Side-chain substitutions in a minibinder against an AlpA family protein

The target was an AlpA family phage regulatory protein from Bradyrhizobium.

Target sequence: MSEDQEDVREMITAEQVLALIPVSRTTLFRMERDGVFPRGEAISPHRKLWFKDEVMAWQRDLRDPKSALAQAMRARNTKGRPRSLPRPVKVAG

Starting binder sequence: GYREVFESFLEEVGNMKYKSIEEKKRKVDKAFDRFFLNFDKAADEAERAGVSAEELREATRVKYDFGDFFLDNPETLSNKELVEELRKIVKRLQ

Folding the sequences together gives this model.
């Protein structure tokens, strides 16, 4: 059950994502394109934001070696794996 | 503004030196880092200067098309061929 303030989820910029996840801007682009990072939301013609809770959940799942995300990242990092690996599951309403 | 960001990137790619495909990938990644950051700044400035939402949307799409093109076609093209293909993409901005 959400409160009204929790229904307005905090969103962060690419710069803020990079402050939390210390990768290059190009790596962020590649991870998003490869489906192994939460997709950003286009809030204007040139601005994309990410839900902070999704970025934090991504980080947590990456540290869990049993998660589908951690397995997909290991496979991607060892090269030669198909890009059809599972994407993070959306939270059902 | 942001048009100069596209041209600076094309010039950088066209003049790029490397000894291996792996070195090329690393150098292009660094060039894309600068390009993405510079574009985002220039787009913010353009918005504040009154550039239309339609123009900014198209320029942003071209930015992402640059990224997608290189990820899909990196290793076998010369610097000249890369610049030629990327110029086709940027012509949408006229």
């Amino acid at each position: 059950m959400s409160e009204d303030q929790e229904d307005v989820r905090e969103m962060i910029t690419a710069e803020q994502v990079l402050a939390l996840i210390p990768v290059s801007r190009t790596t962020l682009f590649r991870m998003e394109r490869d489906g192994v990072f939460p997709r950003g939301e286009a809030i204007s013609p040139h601005r994309k934001l990410w839900f902070k809770d999704e970025v934090m959940a991504w980080q947590r799942d990456l540290r869990d070696p049993k998660s589908a995300l951690a397995q997909a990242m290991r496979a991607r990092n060892t090269k030669g794996r198909p890009r059809s690996l599972p994407r993070p599951v959306k939270v059902a309403g | 503004g942001y048009r100069e960001v596209f041209e600076s990137f094309l010039e950088e790619v066209g003049n790029m030196k490397y000894k291996s495909i792996e070195e090329k990938k690393r150098k292009v990644d660094k060039a894309f880092d600068r390009f993405f950051l510079n574009f985002d700044k220039a787009a913010d400035e353009a918005e504040r200067a009154g550039v239309s939402a339609e123009e900014l949307r198209e320029a942003t799409r071209v930015k992402y098309d640059f990224g997608d093109f290189f990820l899909d076609n990196p290793e076998t093209l010369s610097n000249k061929e890369l610049v030629e293909e990327l110029r086709k993409i940027v012509k949408r901005l006229q």

All structures and binding outcomes described here were predicted by computer, not measured.

1. A43R/T60D/D68N/F70V was predicted to bind far worse than the starting design. Originally, binder Ala43 and Thr60 lay against target His46, Thr60 hydrogen-bonded to the backbone of target Pro45, and Asp68 formed a salt bridge with target Arg33; Phe70 had no regular contact. The mutant could not be placed reliably on the target. Aspartate lacks threonine's hydroxyl donor, a plausible liability, although no substitution was tested alone.

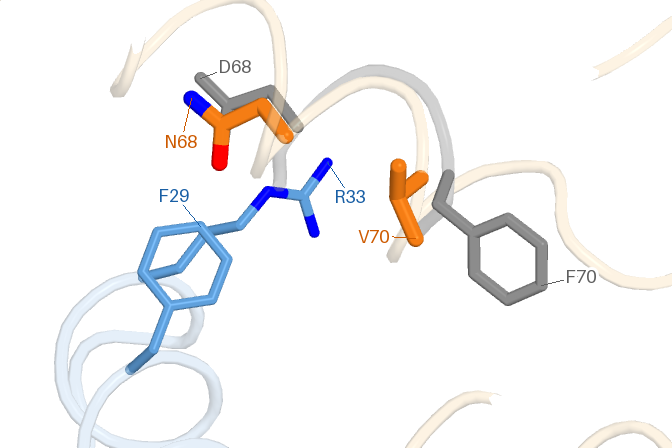
D68N and F70V overlaid on the earlier pose near target Phe29 and Arg33, with old side chains gray, new ones orange and target residues blue. Here and below, any dashes link polar atoms that lie close in one sampled model; some don't hold up in repeat predictions, and the text doesn't count them.

2. L56V/G67I/L71R/D72E also gave far worse predicted binding than the start, with no dependable bound arrangement. Binder Leu71 had rested against target Phe29, Arg30 and Arg33, whereas the other substituted positions made little or no contact. An arginine there would bring positive charge close to the target's arginines, which may have contributed.

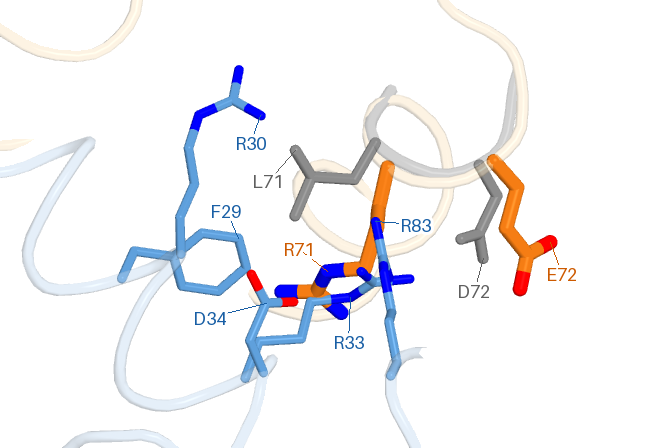
L71R and D72E overlaid on the earlier pose, with target Phe29, Arg30, Arg33, Asp34 and Arg83.

3. L37T/R57E/T60D/D72E was predicted to bind worse than the start, and its position on the target was uncertain. Binder Leu37 and Asp72 had made no consistent contact, but Arg57 and Thr60 had both met target Pro45. Carboxylates may be poor partners for that proline's nonpolar ring and backbone carbonyl.

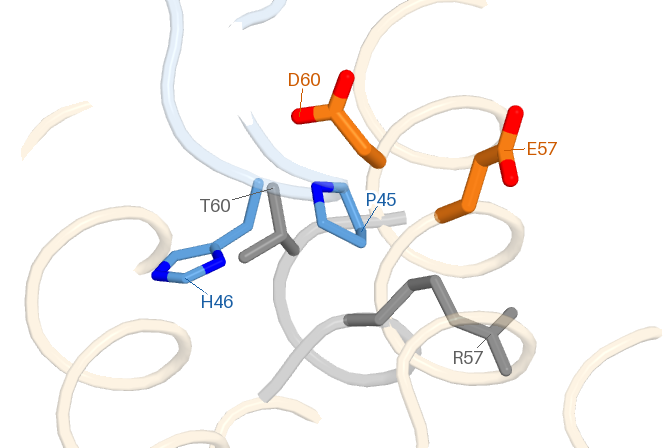
T60D and R57E beside target Pro45 and His46.

4. F32L/F36L was predicted to bind far better than the start and became the best design so far. In the binder's second helix, Phe32 had only grazed target Thr26, whereas Leu32 packed against it; Leu36 kept the phenylalanine's contacts with target Arg25 and Phe29. The binder shifted, so that Tyr64 hydrogen-bonded to target Lys48 and Lys63 left the like-charged target Arg25, although Asp33 lost its bond to the backbone of target Thr26. The smaller side chains may together have let the helix settle more comfortably.

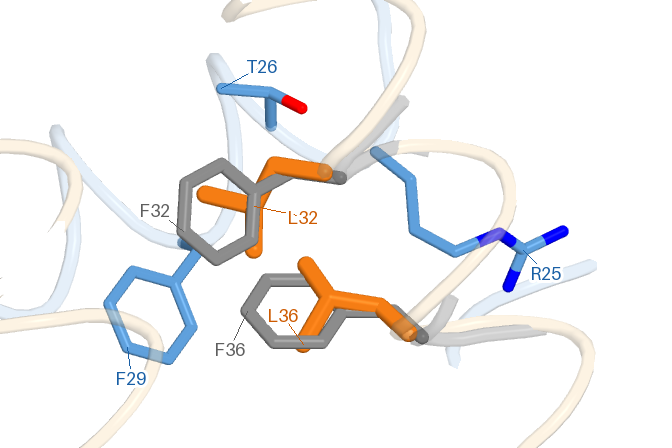
F36L and F32L with target Arg25, Thr26 and Phe29, the old binder superimposed on the new pose.

5. With D44K/D68E/P74L/R92K, predicted binding was worse than for mutant 4. Binder Asp44 had hydrogen-bonded to target His46 and paired with target Arg47; lysine merely brushed the histidine. Glu68 lay against target Phe29 and Arg33 without the former salt bridge, while binder positions 74 and 92 stayed out of contact. Trading acidic pairings for added positive charge probably suited this basic surface poorly, though the effects could not be separated.

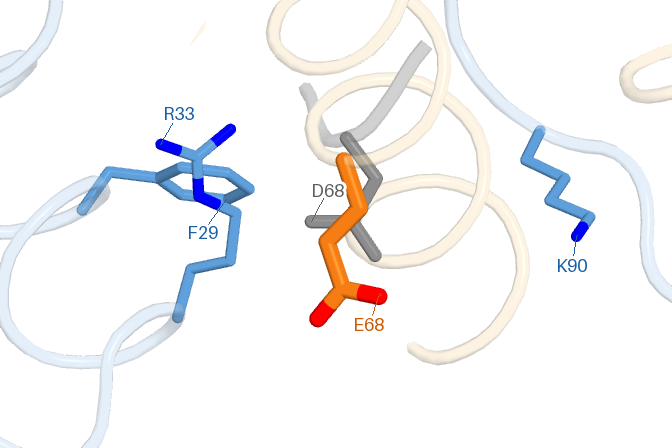
D68E with target Phe29, Arg33 and Lys90.

6. L36F/R61P/Y64Q/R92D was predicted to bind far worse than mutant 4 and yielded no trustworthy complex. Binder Leu36 and Tyr64 had both touched target Phe29, and the tyrosine had also bonded to target Lys48. Neither replaced arginine had a stable contact, but proline at position 61 could have distorted the binder's third helix. Altered packing and a disturbed fold were both possible causes.

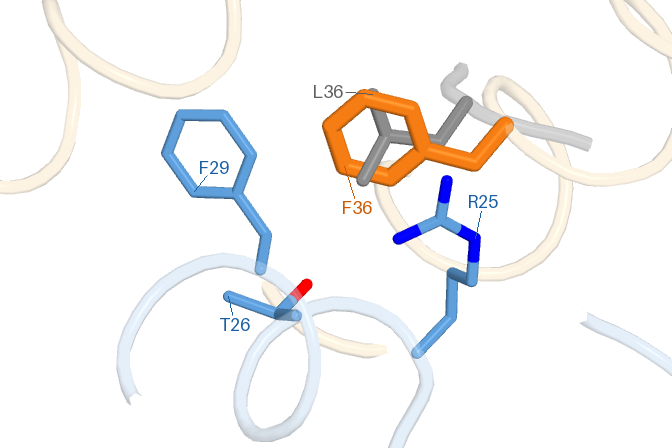
L36F beside target Arg25, Thr26 and Phe29.

7. For A53E/G67V, the prediction was worse binding than for mutant 4. Both faint contacts became fuller, with Glu53 against target Pro45 and Val67 against target Phe29, and binder Asp33 and Asp44 gained hydrogen bonds. These added contacts did not explain the decline.

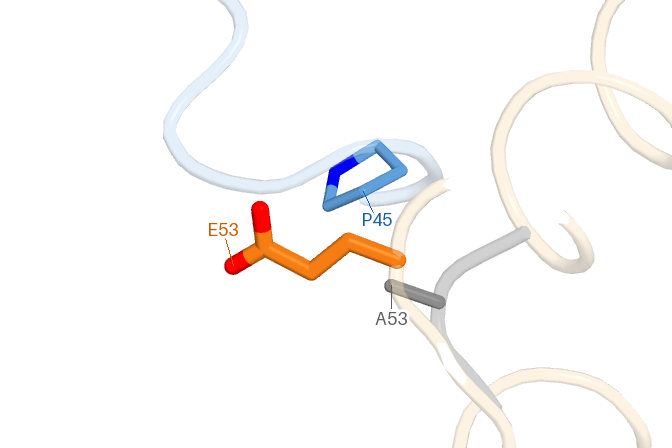
A53E next to target Pro45.

8. D65W/L71R was expected to bind far worse than mutant 4, and its binding mode remained unresolved. Binder Asp65 had no regular partner, whereas Leu71 had covered target Phe29 and Arg30. As in mutant 2, a cation in place of this hydrophobic contact was a likely culprit, though again it was not isolated.

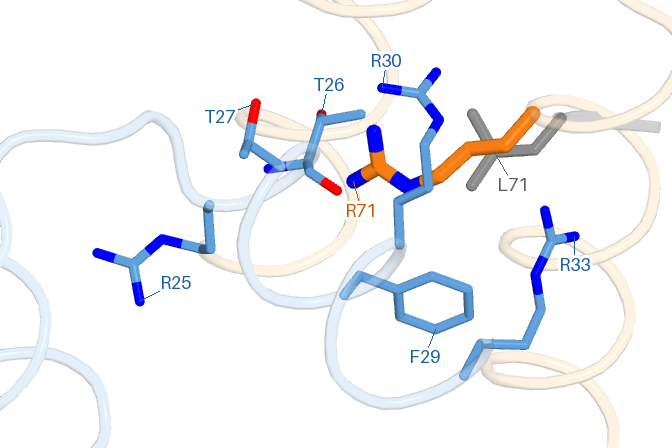
L71R overlaid on the earlier pose, with target Arg25, Thr26, Thr27, Phe29, Arg30 and Arg33.

9. L32A/L36I/D65E/N73H was predicted to bind worse than mutant 4. Ala32 still touched target Thr26, Ile36 still met target Arg25 and Phe29, and binder positions 65 and 73 remained uninvolved. With the same partners retained, the cause was unclear; the short alanine or the β-branched isoleucine may have fitted less snugly than leucine.

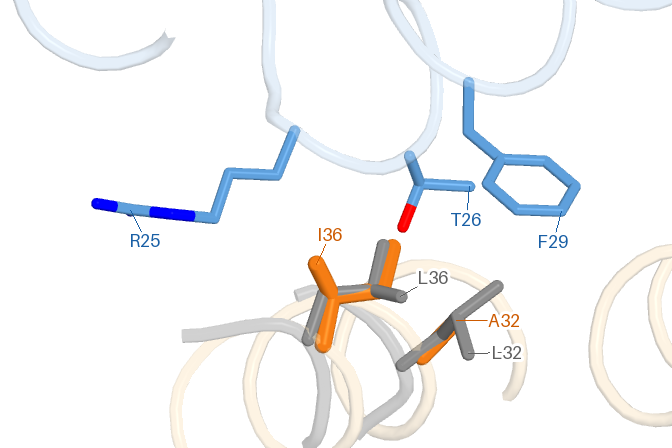
L36I and L32A with target Arg25, Thr26 and Phe29.

10. The single substitution D68S was predicted to bind better than mutant 4 and was carried forward. Binder Asp68 had formed a salt bridge with target Arg33; serine held the same arginine through side-chain and backbone hydrogen bonds. The binder shifted, bringing Tyr64 against target Arg33 and breaking its bond to target Lys48, while Glu47 lost its salt bridge to target Arg47. A small hydroxyl side chain apparently accommodated target Arg33 better than an opposite charge did.

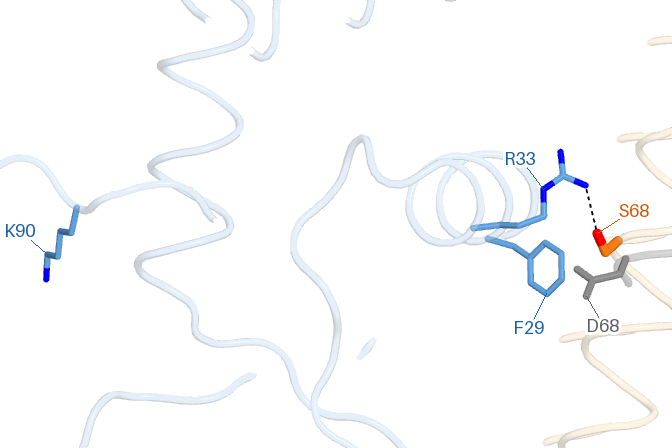
D68S with target Phe29, Arg33 and Lys90.

11. A43K/R57M made predicted binding far worse than that of mutant 10. Lys43 kept alanine's contact with target His46 and added a hydrogen bond to its backbone, while Met57 met target Pro45 more fully than arginine had. However, the binder moved, and Asp44 and Thr60 lost their hydrogen bonds to this target loop. A long side chain at position 43 may have displaced the loop's other partners, consistent with mutant 1.

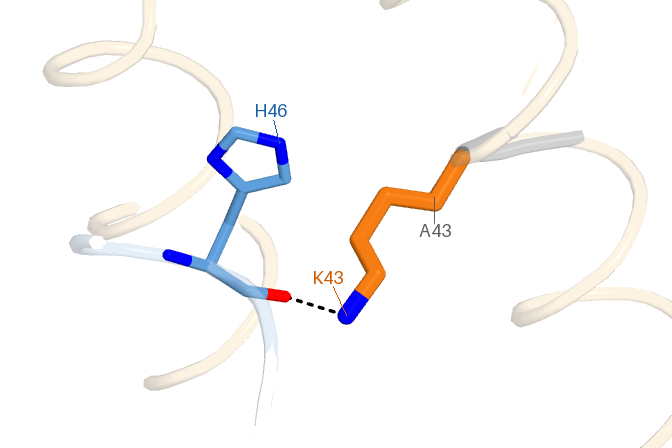
A43K beside target His46, the old binder superimposed on the new pose.

12. L36F alone was predicted to bind far worse than mutant 10. Phenylalanine touched target Arg25 and Phe29 just as leucine had, but the pose changed. Binder Asp33 gained hydrogen bonds to target Thr26, while Asp29 lost its bond to target Ser24 and Tyr64 parted from target Arg33. In these surroundings, the larger ring seemed to force a less favorable seating.

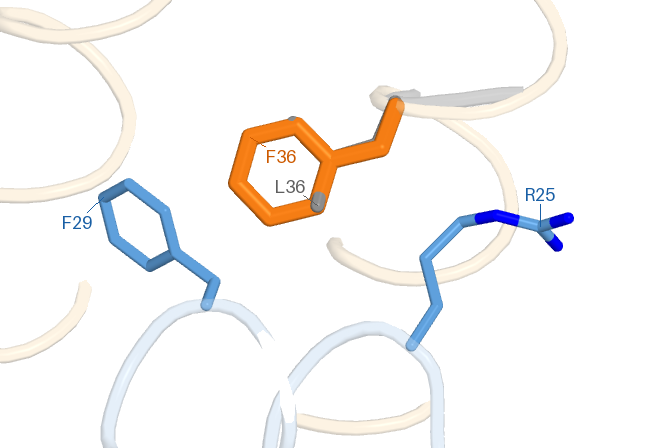
L36F with target Arg25 and Phe29, the old binder superimposed on the new pose.

13. L37W/A53L/R57F/G67F was computed to bind far worse than mutant 10. Trp37 reached beyond target Arg25 to target Glu15 and Leu18, Leu53 and Phe57 pressed on target Pro45, and Phe67 met target Thr26 and Phe29. Meanwhile, binder Asp29 lost contacts with target Ser24 and Thr26, and Tyr64 left target Arg33. The added bulk may have gained local packing at the expense of the overall fit.

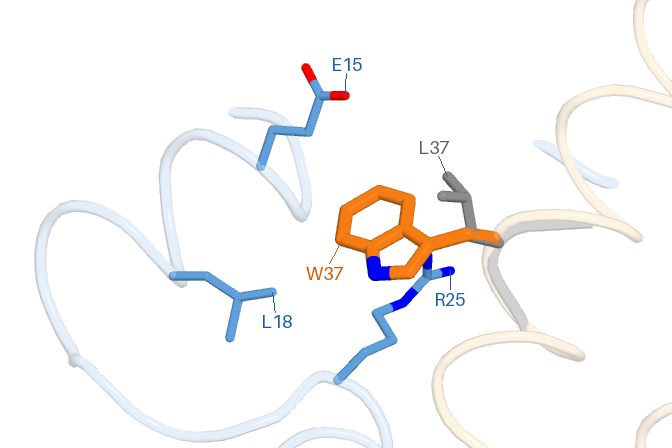
L37W with target Glu15, Leu18 and Arg25.

14. D40N/L56D was likewise predicted to bind far worse than mutant 10. Binder Asp40 had formed a salt bridge with target Arg47, whereas asparagine made no lasting contact. Asp56 stayed against target Pro45, putting charge where leucine had offered a nonpolar surface, and binder Asp44 and Thr60 lost contacts with target His46. Either the missing ion pair or the cost of stripping water from the new carboxylate could have been responsible.

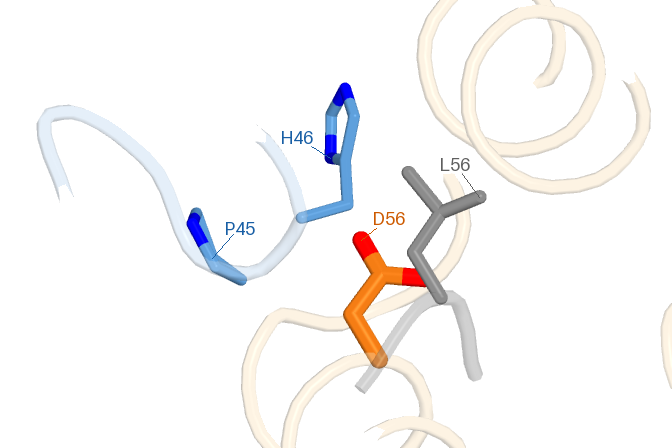
L56D beside target Pro45 and His46.

15. Y2L/L36F/G67V/F70V was predicted to bind better than mutant 10 and replaced it as the best design so far. Phe36 touched target Thr26 as well as Arg25 and Phe29, and Val67 packed against target Phe29, which glycine had scarcely reached. Binder Asp33 gained hydrogen bonds to target Thr26; positions 2 and 70 had no regular contact before or after. Comparison with mutant 12 showed that the three accompanying substitutions together more than offset the predicted penalty of L36F. They may have repacked the binder around the ring, but none could be credited individually.

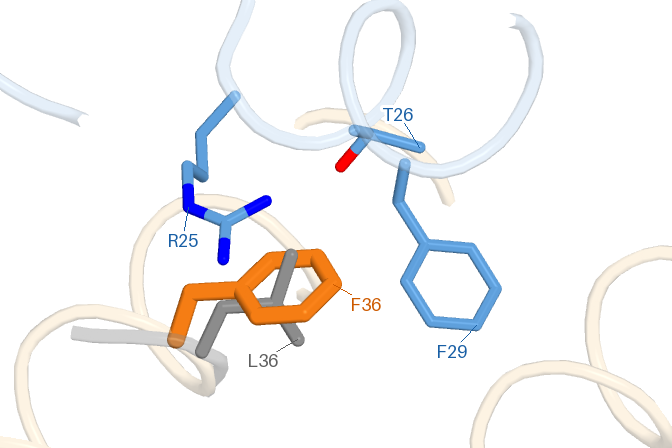
L36F with target Arg25, Thr26 and Phe29.

16. For E22W/F36E, binding was predicted to be worse than for mutant 15. Binder position 22 stayed out of contact. Glu36 remained against target Arg25 but gave up the phenylalanine's contacts with target Thr26 and Phe29, suggesting that a charge complementary to the arginine could not replace broad nonpolar packing.

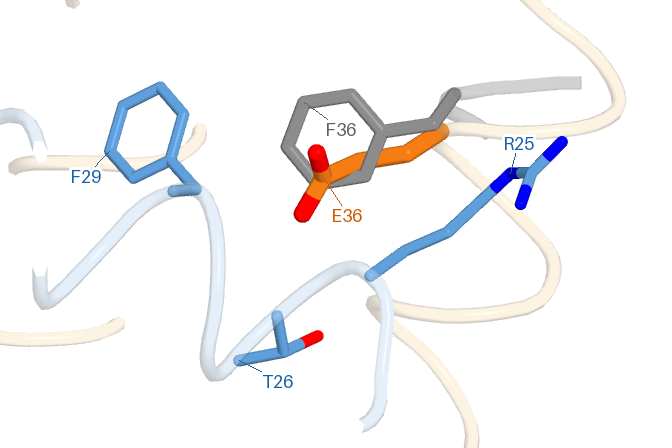
F36E beside target Arg25, Thr26 and Phe29.

17. F36Y was predicted to bind far worse than mutant 15. Although it added only a hydroxyl group, tyrosine lost contact with target Thr26 and Phe29 and kept only target Arg25. Binder Asp29 and Asp33 also lost backbone-mediated hydrogen bonds with target Thr26. The site probably lacked room or a polar partner for the hydroxyl.

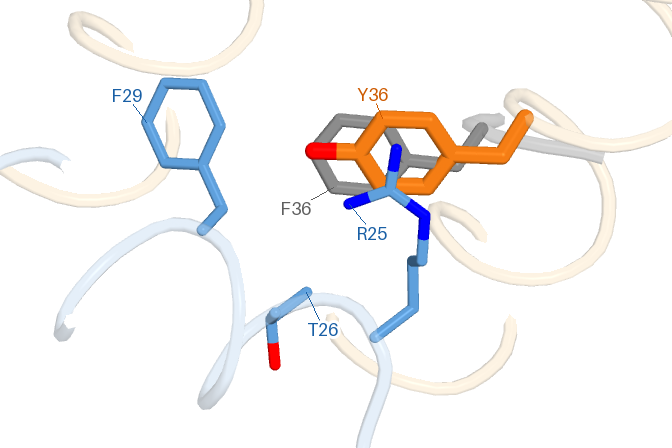
F36Y with target Arg25, Thr26 and Phe29.

18. D44Q left predicted binding essentially unchanged from mutant 15 and was not retained. Binder Asp44 had made a hydrogen bond to target His46 and a salt bridge with target Arg47, whereas glutamine only skimmed the histidine. These interactions apparently contributed little on balance, perhaps because water competes well for such polar groups.

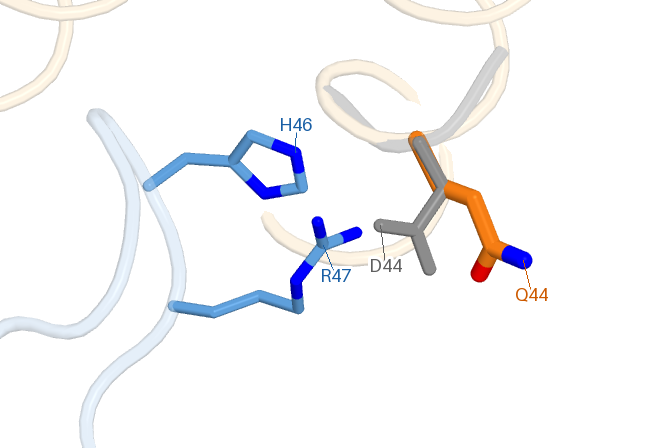
D44Q beside target His46 and Arg47.

Mutant 15 was the best design overall, with a confidently modelled interface and far better predicted binding than the start. It differed from the starting design by Y2L/F32L/G67V/D68S/F70V, position 36 having returned to phenylalanine.

Final binder sequence: GLREVFESFLEEVGNMKYKSIEEKKRKVDKALDRFFLNFDKAADEAERAGVSAEELREATRVKYDFVSFVLDNPETLSNKELVEELRKIVKRLQ

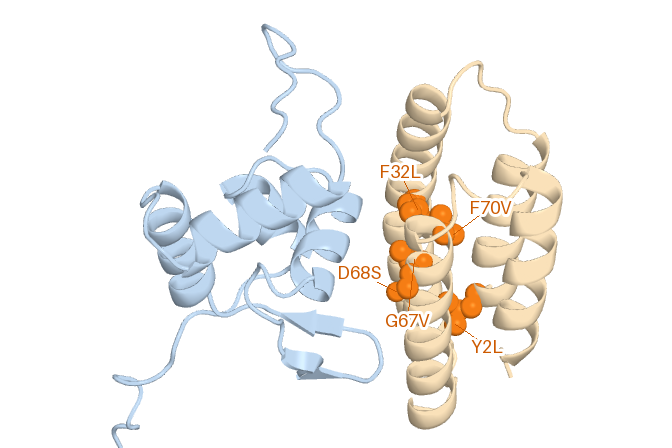
The final complex, with the target pale blue, the binder pale orange and side chains that differ from the start shown as orange spheres.

The predictions favored a binder whose second and third helices surrounded target Thr26 and Phe29 with closely fitted, largely nonpolar side chains: Leu32, Phe36, Tyr64, Val67 and Leu71. Position 36 was especially sensitive, preferring leucine or phenylalanine according to the rest of the binder, and Val67 featured in an improvement only in the final combination. Polar residues bordered this patch. Binder Asp29 and Asp33 hydrogen-bonded to target Thr26, Asp29 paired with target Arg30, and Ser68 and Asp72 engaged target Arg33, with serine preferred over aspartate at position 68. At the target's Pro45 and His46 loop, the favored designs kept a small Ala43, a nonpolar Leu56 and a hydrogen-bond donor in Thr60, while the charge of Asp44 was dispensable.

The predictions argued most directly against tyrosine at binder position 36. Combined substitutions also cautioned against arginine at 71, long basic residues at 43, acids at 36, 56 or 60, proline within the third helix, and several bulky additions at once. Side chains that fitted together were favored over those that simply added contacts.